User: A phenylalanine sits on a helix of the Planctomycetota ribonuclease P protein component, in a site rich in arginines. We start from a 76-residue minibinder against it.

Target: MPTFPQTHRMKAPAAFDRAYARRKSAADGVLVVYAVENGLPHPRLGCSVSRKAGGAVVRNRVKRLYREAFRLEQGQLPAGVDLVLIPRAGGPPTLAAVRASLVALARQAARKLGPPKGAV

Starting binder: MSEKEKKEIIDLIEYLNGMEADDEFMRELAIRLLIFDFLENNSKEQIQFMMDELKKDPEYKELLKIFEEVLNAYLQ

Co-folded model of the target and the binder:
Amino acid sequence: MPTFPQTHRMKAPAAFDRAYARRKSAADGVLVVYAVENGLPHPRLGCSVSRKAGGAVVRNRVKRLYREAFRLEQGQLPAGVDLVLIPRAGGPPTLAAVRASLVALARQAARKLGPPKGAV
Amino acid sequence: MSEKEKKEIIDLIEYLNGMEADDEFMRELAIRLLIFDFLENNSKEQIQFMMDELKKDPEYKELLKIFEEVLNAYLQ
């Protein structure tokens, strides 16, 4: 088995301790957005959709919708956070609705975090 | 605990066990955030019930490990 360099793979418990301490969320009728401090100069998108949320077609449509919204709005999203999107019940809304909610909720969650702490 | 509360926790376990993402780090992050929220919003009795249910089935071995890690962080 090859070894995993420390720079390539962080130890799982330590990698997530910052997320627990530096997370906030916001939600509306369209989606839930977690903003988790990531220490990077840009946002990253996380889409996680449970098999309990629907069949493969529905889940793939939701994931595609969220990726497209992120691509289109990336310049308006807060830097320095991972944005984890969780769908609301009732299936995916329009692309326009997701784009608006993503931007608004990401900004709300990031503002609750405030300036980066421990970002040395 | 009511039977309704037990069902809600079992449903949550199945939801978490079914979580998928293109990136394993992001999958684990989503699971951990949801567990942390569960811990913040539920009683010690409900938390113990979830842990006991996870221990019953080897299918949940990875999820149990994650749950225990999040619980340790939460109690810090």

What kind of evidence is there?

Model: Every structure and every effect on binding comes from a model, with no assay behind it. Each round compares a mutation with the incumbent, the best design so far.

User: Tyr15, on the binder's first helix, rests on target Ser50 and hydrogen-bonds to it through the backbone. Would Y15W make a stronger or weaker binder?

Model: Stronger, by prediction, so it becomes the incumbent. Tryptophan keeps those contacts and reaches target Lys52, Ala53, Pro87, Arg88 and Ala89. Its larger ring probably covers surface that tyrosine leaves open.

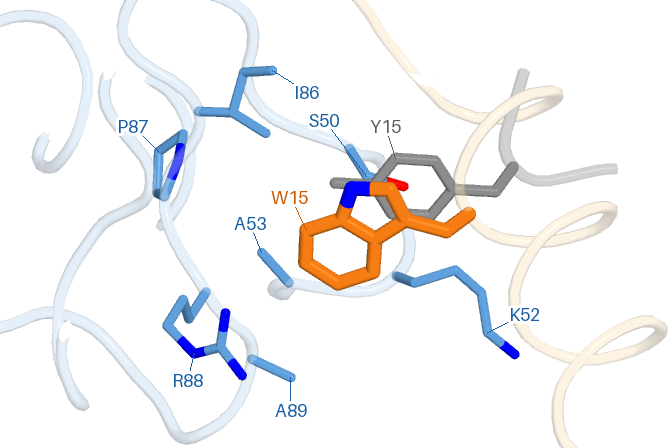
Y15W near target Ser50, Lys52 and Arg88, with the old side chain gray, the new one orange and target residues blue. In every panel, a dashed line is a polar contact in that particular model; the discussion ignores those that don't recur across predictions.

User: Phe25, on the binder's second helix, lies against target Ala15 and Phe16. Does F25M improve binding?

Model: No, it is predicted to bind worse. Methionine finds no lasting contact, which suggests that a flexible chain replaces a flat ring poorly here.

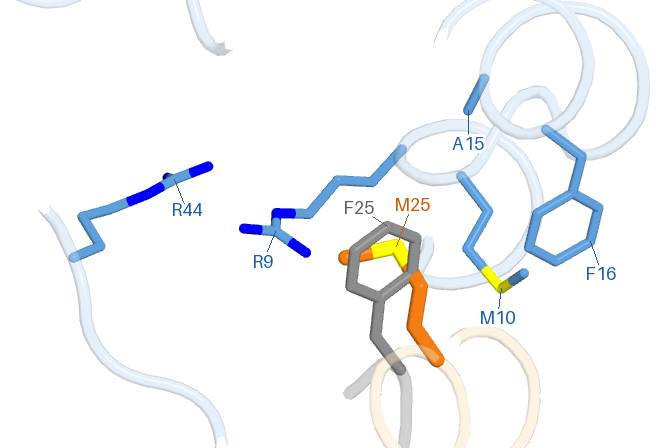
F25M near target Ala15 and Phe16.

User: Ala21, in the loop between those binder helices, touches target Ser48. Would A21S outcompete the incumbent?

Model: Yes, by a wide predicted margin, and it is carried forward. Serine still touches Ser48 and adds a hydrogen bond to the backbone of target Cys47. The small hydroxyl likely anchors the loop to that strand.

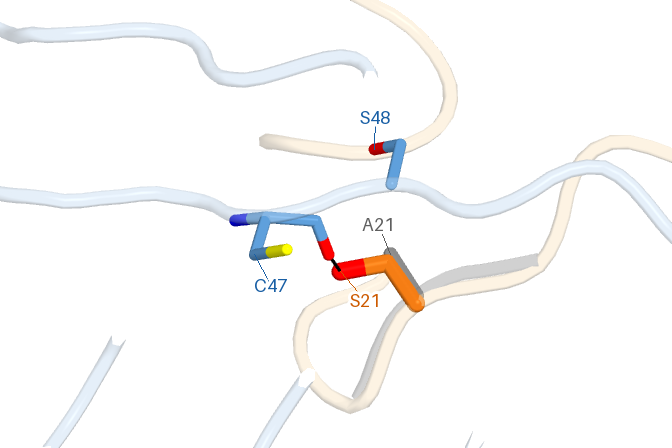
A21S beside target Cys47 and Ser48.

User: Binder Met26, on the second helix, sits against target Gly46. What is the net effect of M26F?

Model: A predicted gain, so it joins Y15W and A21S in the incumbent. Phenylalanine contacts target Leu45, Gly46, Asp82 and Val84, with a backbone hydrogen bond to Ser48. Glycine has no side chain, which probably leaves room for a ring to lie against the sheet.

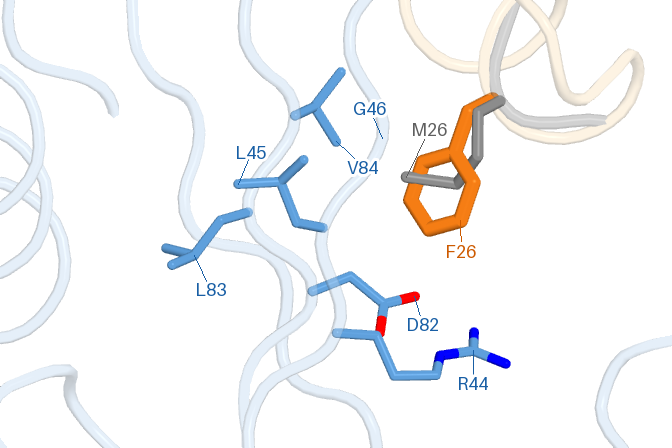
M26F near target Leu45, Gly46 and Val84.

User: A turn further on, binder Leu29 nestles against target Phe16 and Val84. What happens with L29G?

Model: Predicted binding gets much weaker. Glycine only grazes target Tyr20. Removing the side chain likely leaves a hole in the hydrophobic interface, and glycine may also loosen the helix.

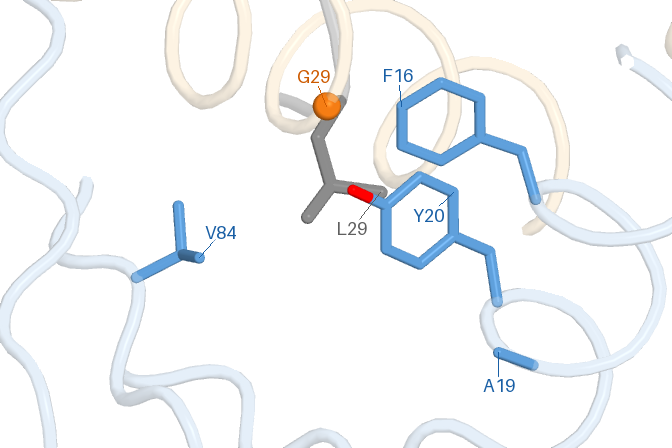
L29G near target Phe16, Tyr20 and Val84.

User: Glu14, on the binder's first helix, forms a salt bridge with target Lys52. Would E14Q be preferred over the incumbent?

Model: No, neither is predicted to bind better, so the incumbent stays. Glutamine loses the bridge and just brushes target Ser50 and Lys52. That charge pair apparently adds little, perhaps because water competes for it.

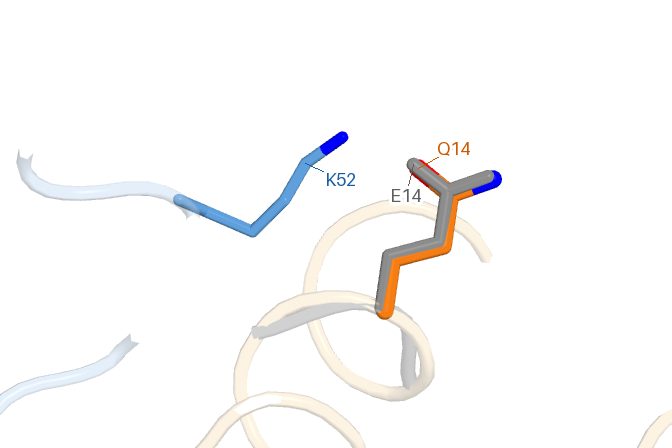
E14Q beside target Lys52.

User: Binder Phe26 covers the target's sheet around Gly46 and Val84. Is F26K stronger or weaker?

Model: Much weaker in the prediction. Lysine keeps Val84 and the backbone bond to Ser48 and touches target Phe4, but gives up Leu45, Gly46 and Asp82. A thin, charged chain probably covers this patch poorly.

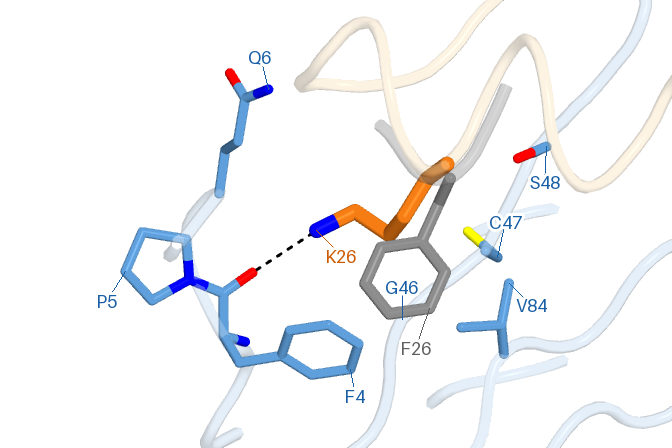
F26K near target Phe4, Gly46 and Val84.

User: Leu33, on the binder's second helix, touches target Ala19, Arg23, Tyr34 and Val84. Does L33F bind better?

Model: No, computed binding stays about the same, and leucine remains. The ring keeps those partners and adds target Tyr20 and Val36, while binder Phe25 loses target Phe16. Gains and losses may cancel.

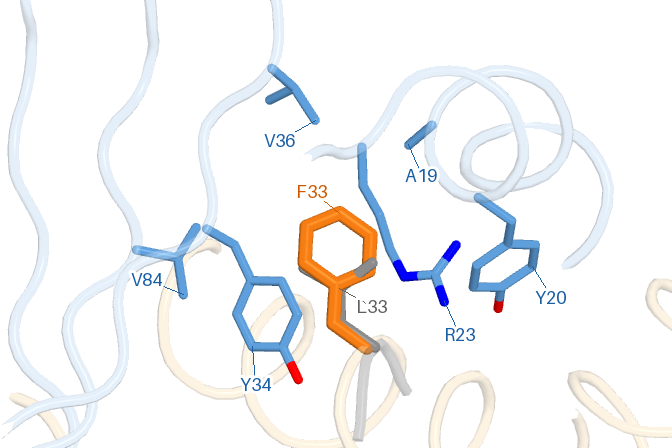
L33F among target Tyr20, Arg23, Tyr34 and Val36.

User: Next door, binder Leu34 leans on target Tyr34 and Ile86. Would L34M outcompete the incumbent?

Model: Plausibly not; they are modelled as evenly matched, so the incumbent holds. Methionine touches the same residues, and a hydrophobic chain of similar size seems to serve equally well.

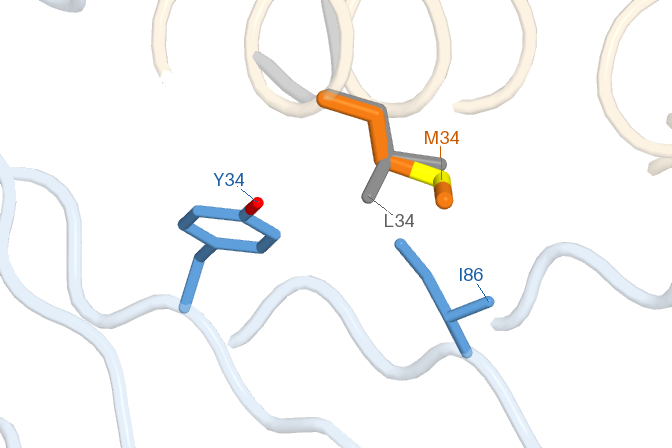
L34M beside target Tyr34 and Ile86.

User: Back to binder Leu29 and its partners, target Phe16 and Val84. What is the net effect of L29V?

Model: A large predicted loss. Valine touches target Tyr34 instead, and binder Asp37 loses its salt bridge to target Arg23. Taken with glycine, this suggests the position needs leucine's reach, and hydrophobicity alone is not enough.

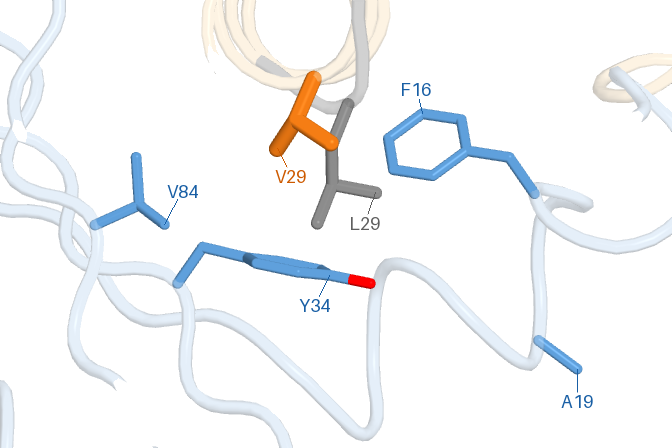
L29V near target Phe16, Tyr34 and Val84.

User: Binder Trp15 spreads over target Ser50, Lys52, Ala53 and Arg88. What happens with W15N?

Model: Binding is expected to drop sharply. Asparagine keeps the backbone bond to Ser50 and adds a side-chain hydrogen bond there, but loses the packing. The order of tryptophan, then tyrosine, then asparagine suggests that covered area matters most here.

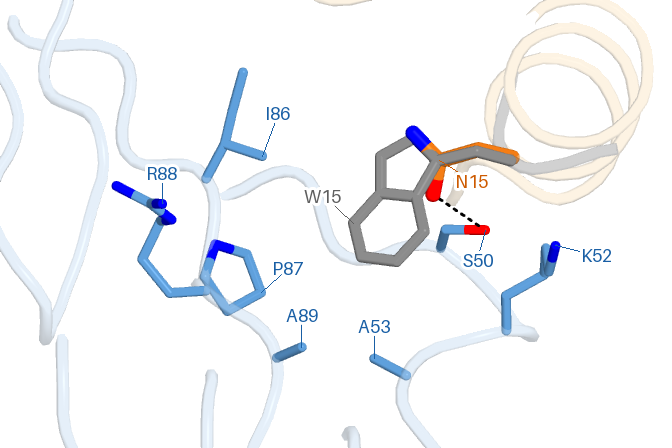
W15N near target Ser50, Lys52 and Arg88.

User: Glu20, in the binder's loop, forms salt bridges with target Arg51 and Arg59 and a backbone hydrogen bond with Val49. Would E20Y be preferred?

Model: No, the incumbent is predicted to bind far better. Only the backbone bond survives. A neutral ring cannot balance the arginines' charge, which likely explains the loss.

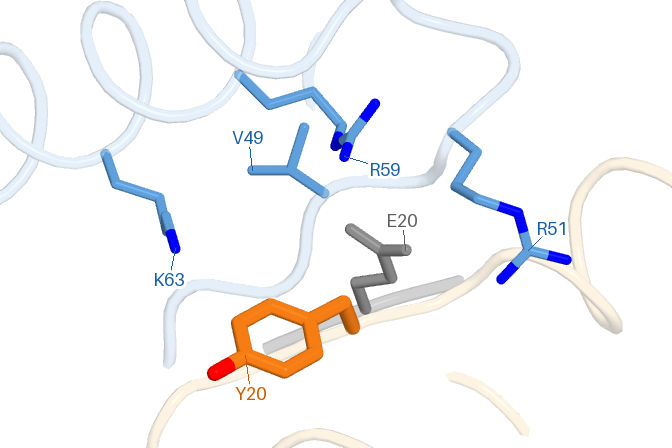
E20Y near target Val49, Arg51 and Arg59.

User: Binder Leu33 lies among target Ala19, Arg23, Tyr34 and Val84. Would you call L33Q stronger or weaker?

Model: Far weaker, as modelled, and the binder shifts on the target. Glutamine hydrogen-bonds to Arg23 and touches Tyr34 and Val36, but leaves Ala19 and Val84. The new bond probably cannot repay putting a polar group in a largely nonpolar spot.

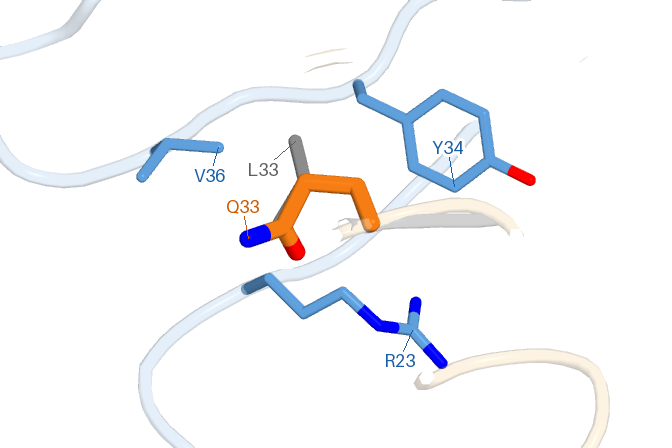
L33Q near target Arg23, Tyr34 and Val36, with the old binder laid onto the new pose.

User: With the same leucine and the same partners, does L33V improve binding?

Model: No, it is predicted to bind worse, though the loss is smaller than with glutamine. Valine keeps target Arg23 and Tyr34 but misses Ala19 and Val84. The position seems to want a hydrophobic side chain at least as large as leucine.

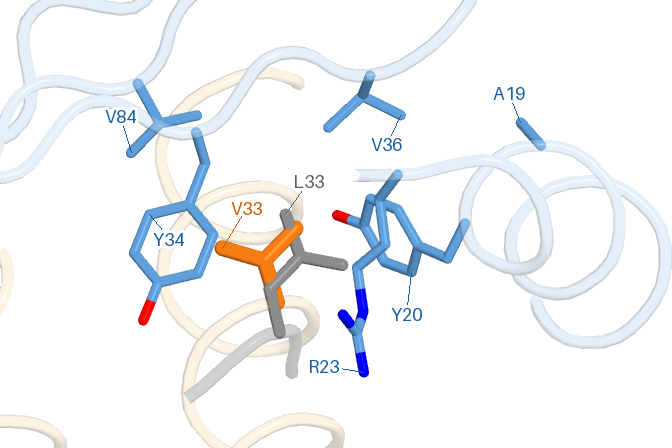
L33V near target Ala19, Arg23, Tyr34 and Val84.

User: Arg32, on the binder's second helix, lies against target Phe16 and Tyr20 and hydrogen-bonds to the tyrosine. Would R32V outcompete the incumbent?

Model: No, it is expected to lose badly. Valine touches target Phe16 and Ala19 but has no contact with Tyr20. Arginine's length and polar tip likely let it span the aromatic rings and supply the hydrogen bond.

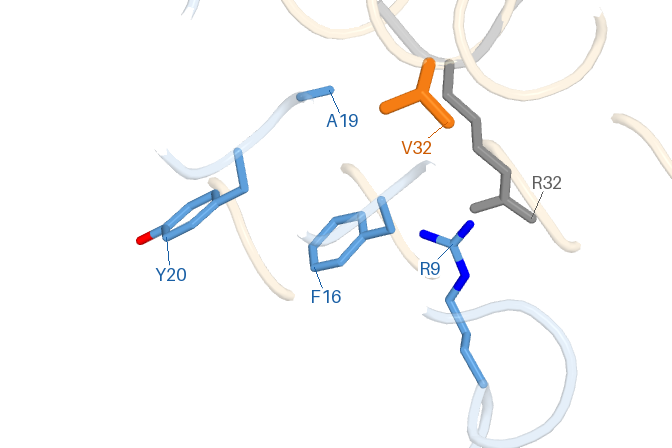
R32V near target Phe16, Ala19 and Tyr20.

User: Binder Glu28, on that helix too, touches target Phe16. What is the net effect of E28Q?

Model: No net effect is predicted, and the incumbent stays. Glutamine also rests on Phe16, so the contact probably depends on the shape these side chains share more than on charge.

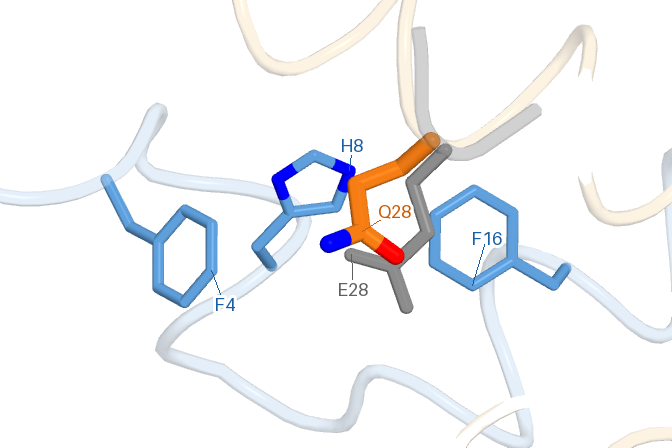
E28Q near target Phe4, His8 and Phe16.

User: Binder Glu20 pairs with target Arg51 and Arg59. What happens if we go with E20K?

Model: Modelled binding gets far weaker. Lysine keeps the backbone bond to target Val49 and touches Arg51, but the salt bridges vanish. Its positive charge now sits near that arginine, presumably turning attraction into repulsion.

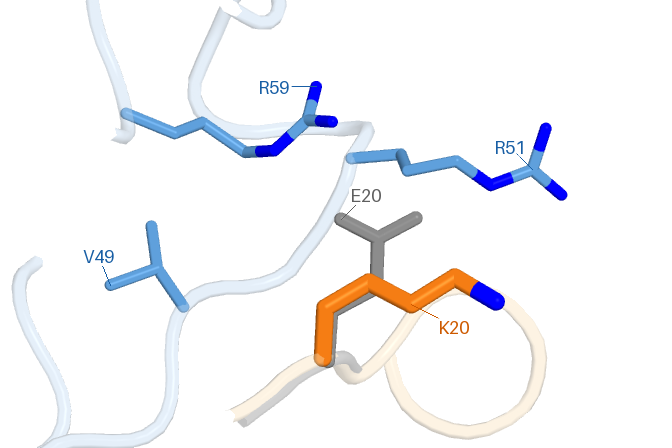
E20K near target Val49, Arg51 and Arg59.

User: And in place of that arginine-bound glutamate, would E20M be preferred?

Model: No, the prediction strongly favors the incumbent. Methionine holds no stable contact, and the loop finds other partners, with binder Ser21 hydrogen-bonding to target Arg51 and binder Asp22 to target Ser48 and Val49. Aromatic, positive and aliphatic replacements all lose heavily, pointing to the negative charge as what matters.

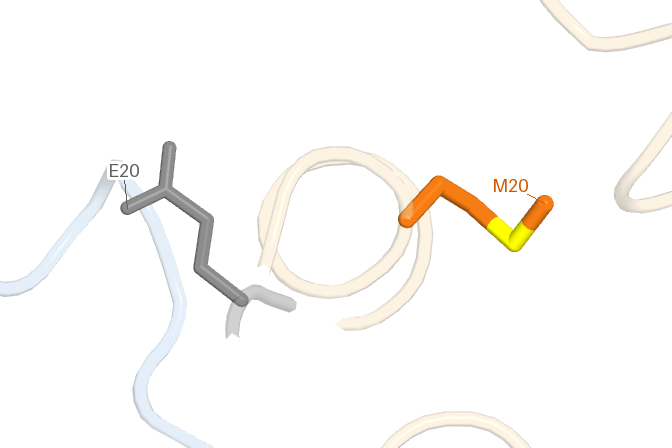
E20M, with the old binder laid onto the new pose and no target residue close enough to draw.

User: Binder Leu34 rests on target Tyr34 and Ile86. Is L34K stronger or weaker?

Model: Much weaker, by prediction. Lysine touches the same residues, so its own contacts do not explain the drop. Since methionine is tolerated, the likely cost is a charge beside nonpolar surface on an already positive target. Elsewhere, binder Trp15, Met19 and Phe26 also lose some packing.

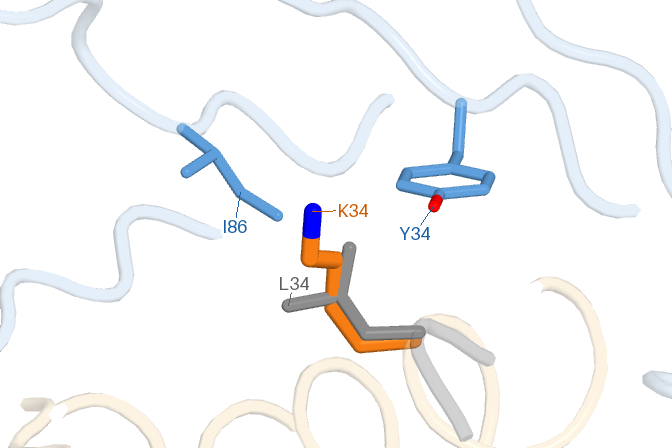
L34K beside target Tyr34 and Ile86.

User: Which design comes out best overall?

Model: The one carrying Y15W, A21S and M26F. It is predicted to bind far better than the starting design, with a confidently modelled interface.

Final binder: MSEKEKKEIIDLIEWLNGMESDDEFFRELAIRLLIFDFLENNSKEQIQFMMDELKKDPEYKELLKIFEEVLNAYLQ

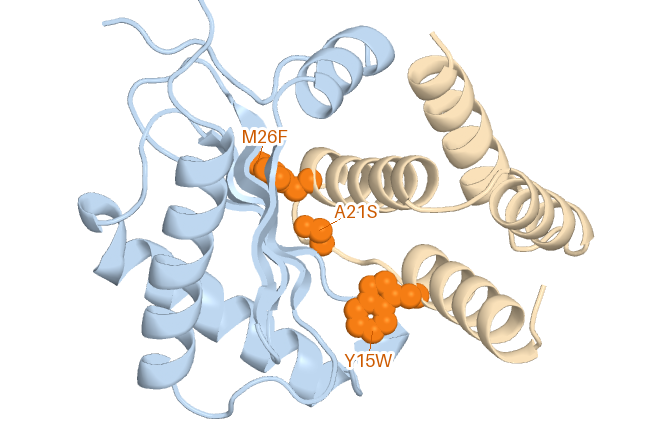
The final complex, with the target pale blue, the binder pale orange and side chains that differ from the start as orange spheres.

User: What does this target want from a binder?

Model: The predictions favor a binder loop held along the target's strand and loop from Cys47 to Arg51. That means a small hydrogen-bonding serine at binder position 21 and an acidic side chain at 20, facing target Arg51 and Arg59. Nearby, a broad tryptophan ring at 15 covers target Ser50, Lys52, Ala53 and Arg88.

On the binder's second helix, they favor phenylalanine at 25 against target Phe16, phenylalanine at 26 over Gly46, and leucine at 29 reaching Phe16 and Val84. Arginine at 32 suits target Tyr20. Position 33 takes leucine or phenylalanine, and 34 takes leucine or methionine. The charges at binder positions 14 and 28 each appear dispensable.

The predictions argue against smaller side chains at 15, 29, 32 or 33, methionine at 25, polar or charged ones at 26, 33 or 34, and losing the negative charge at 20. Where a mutation trades packing for a new hydrogen bond, as at 15 and 33, they favor the packing.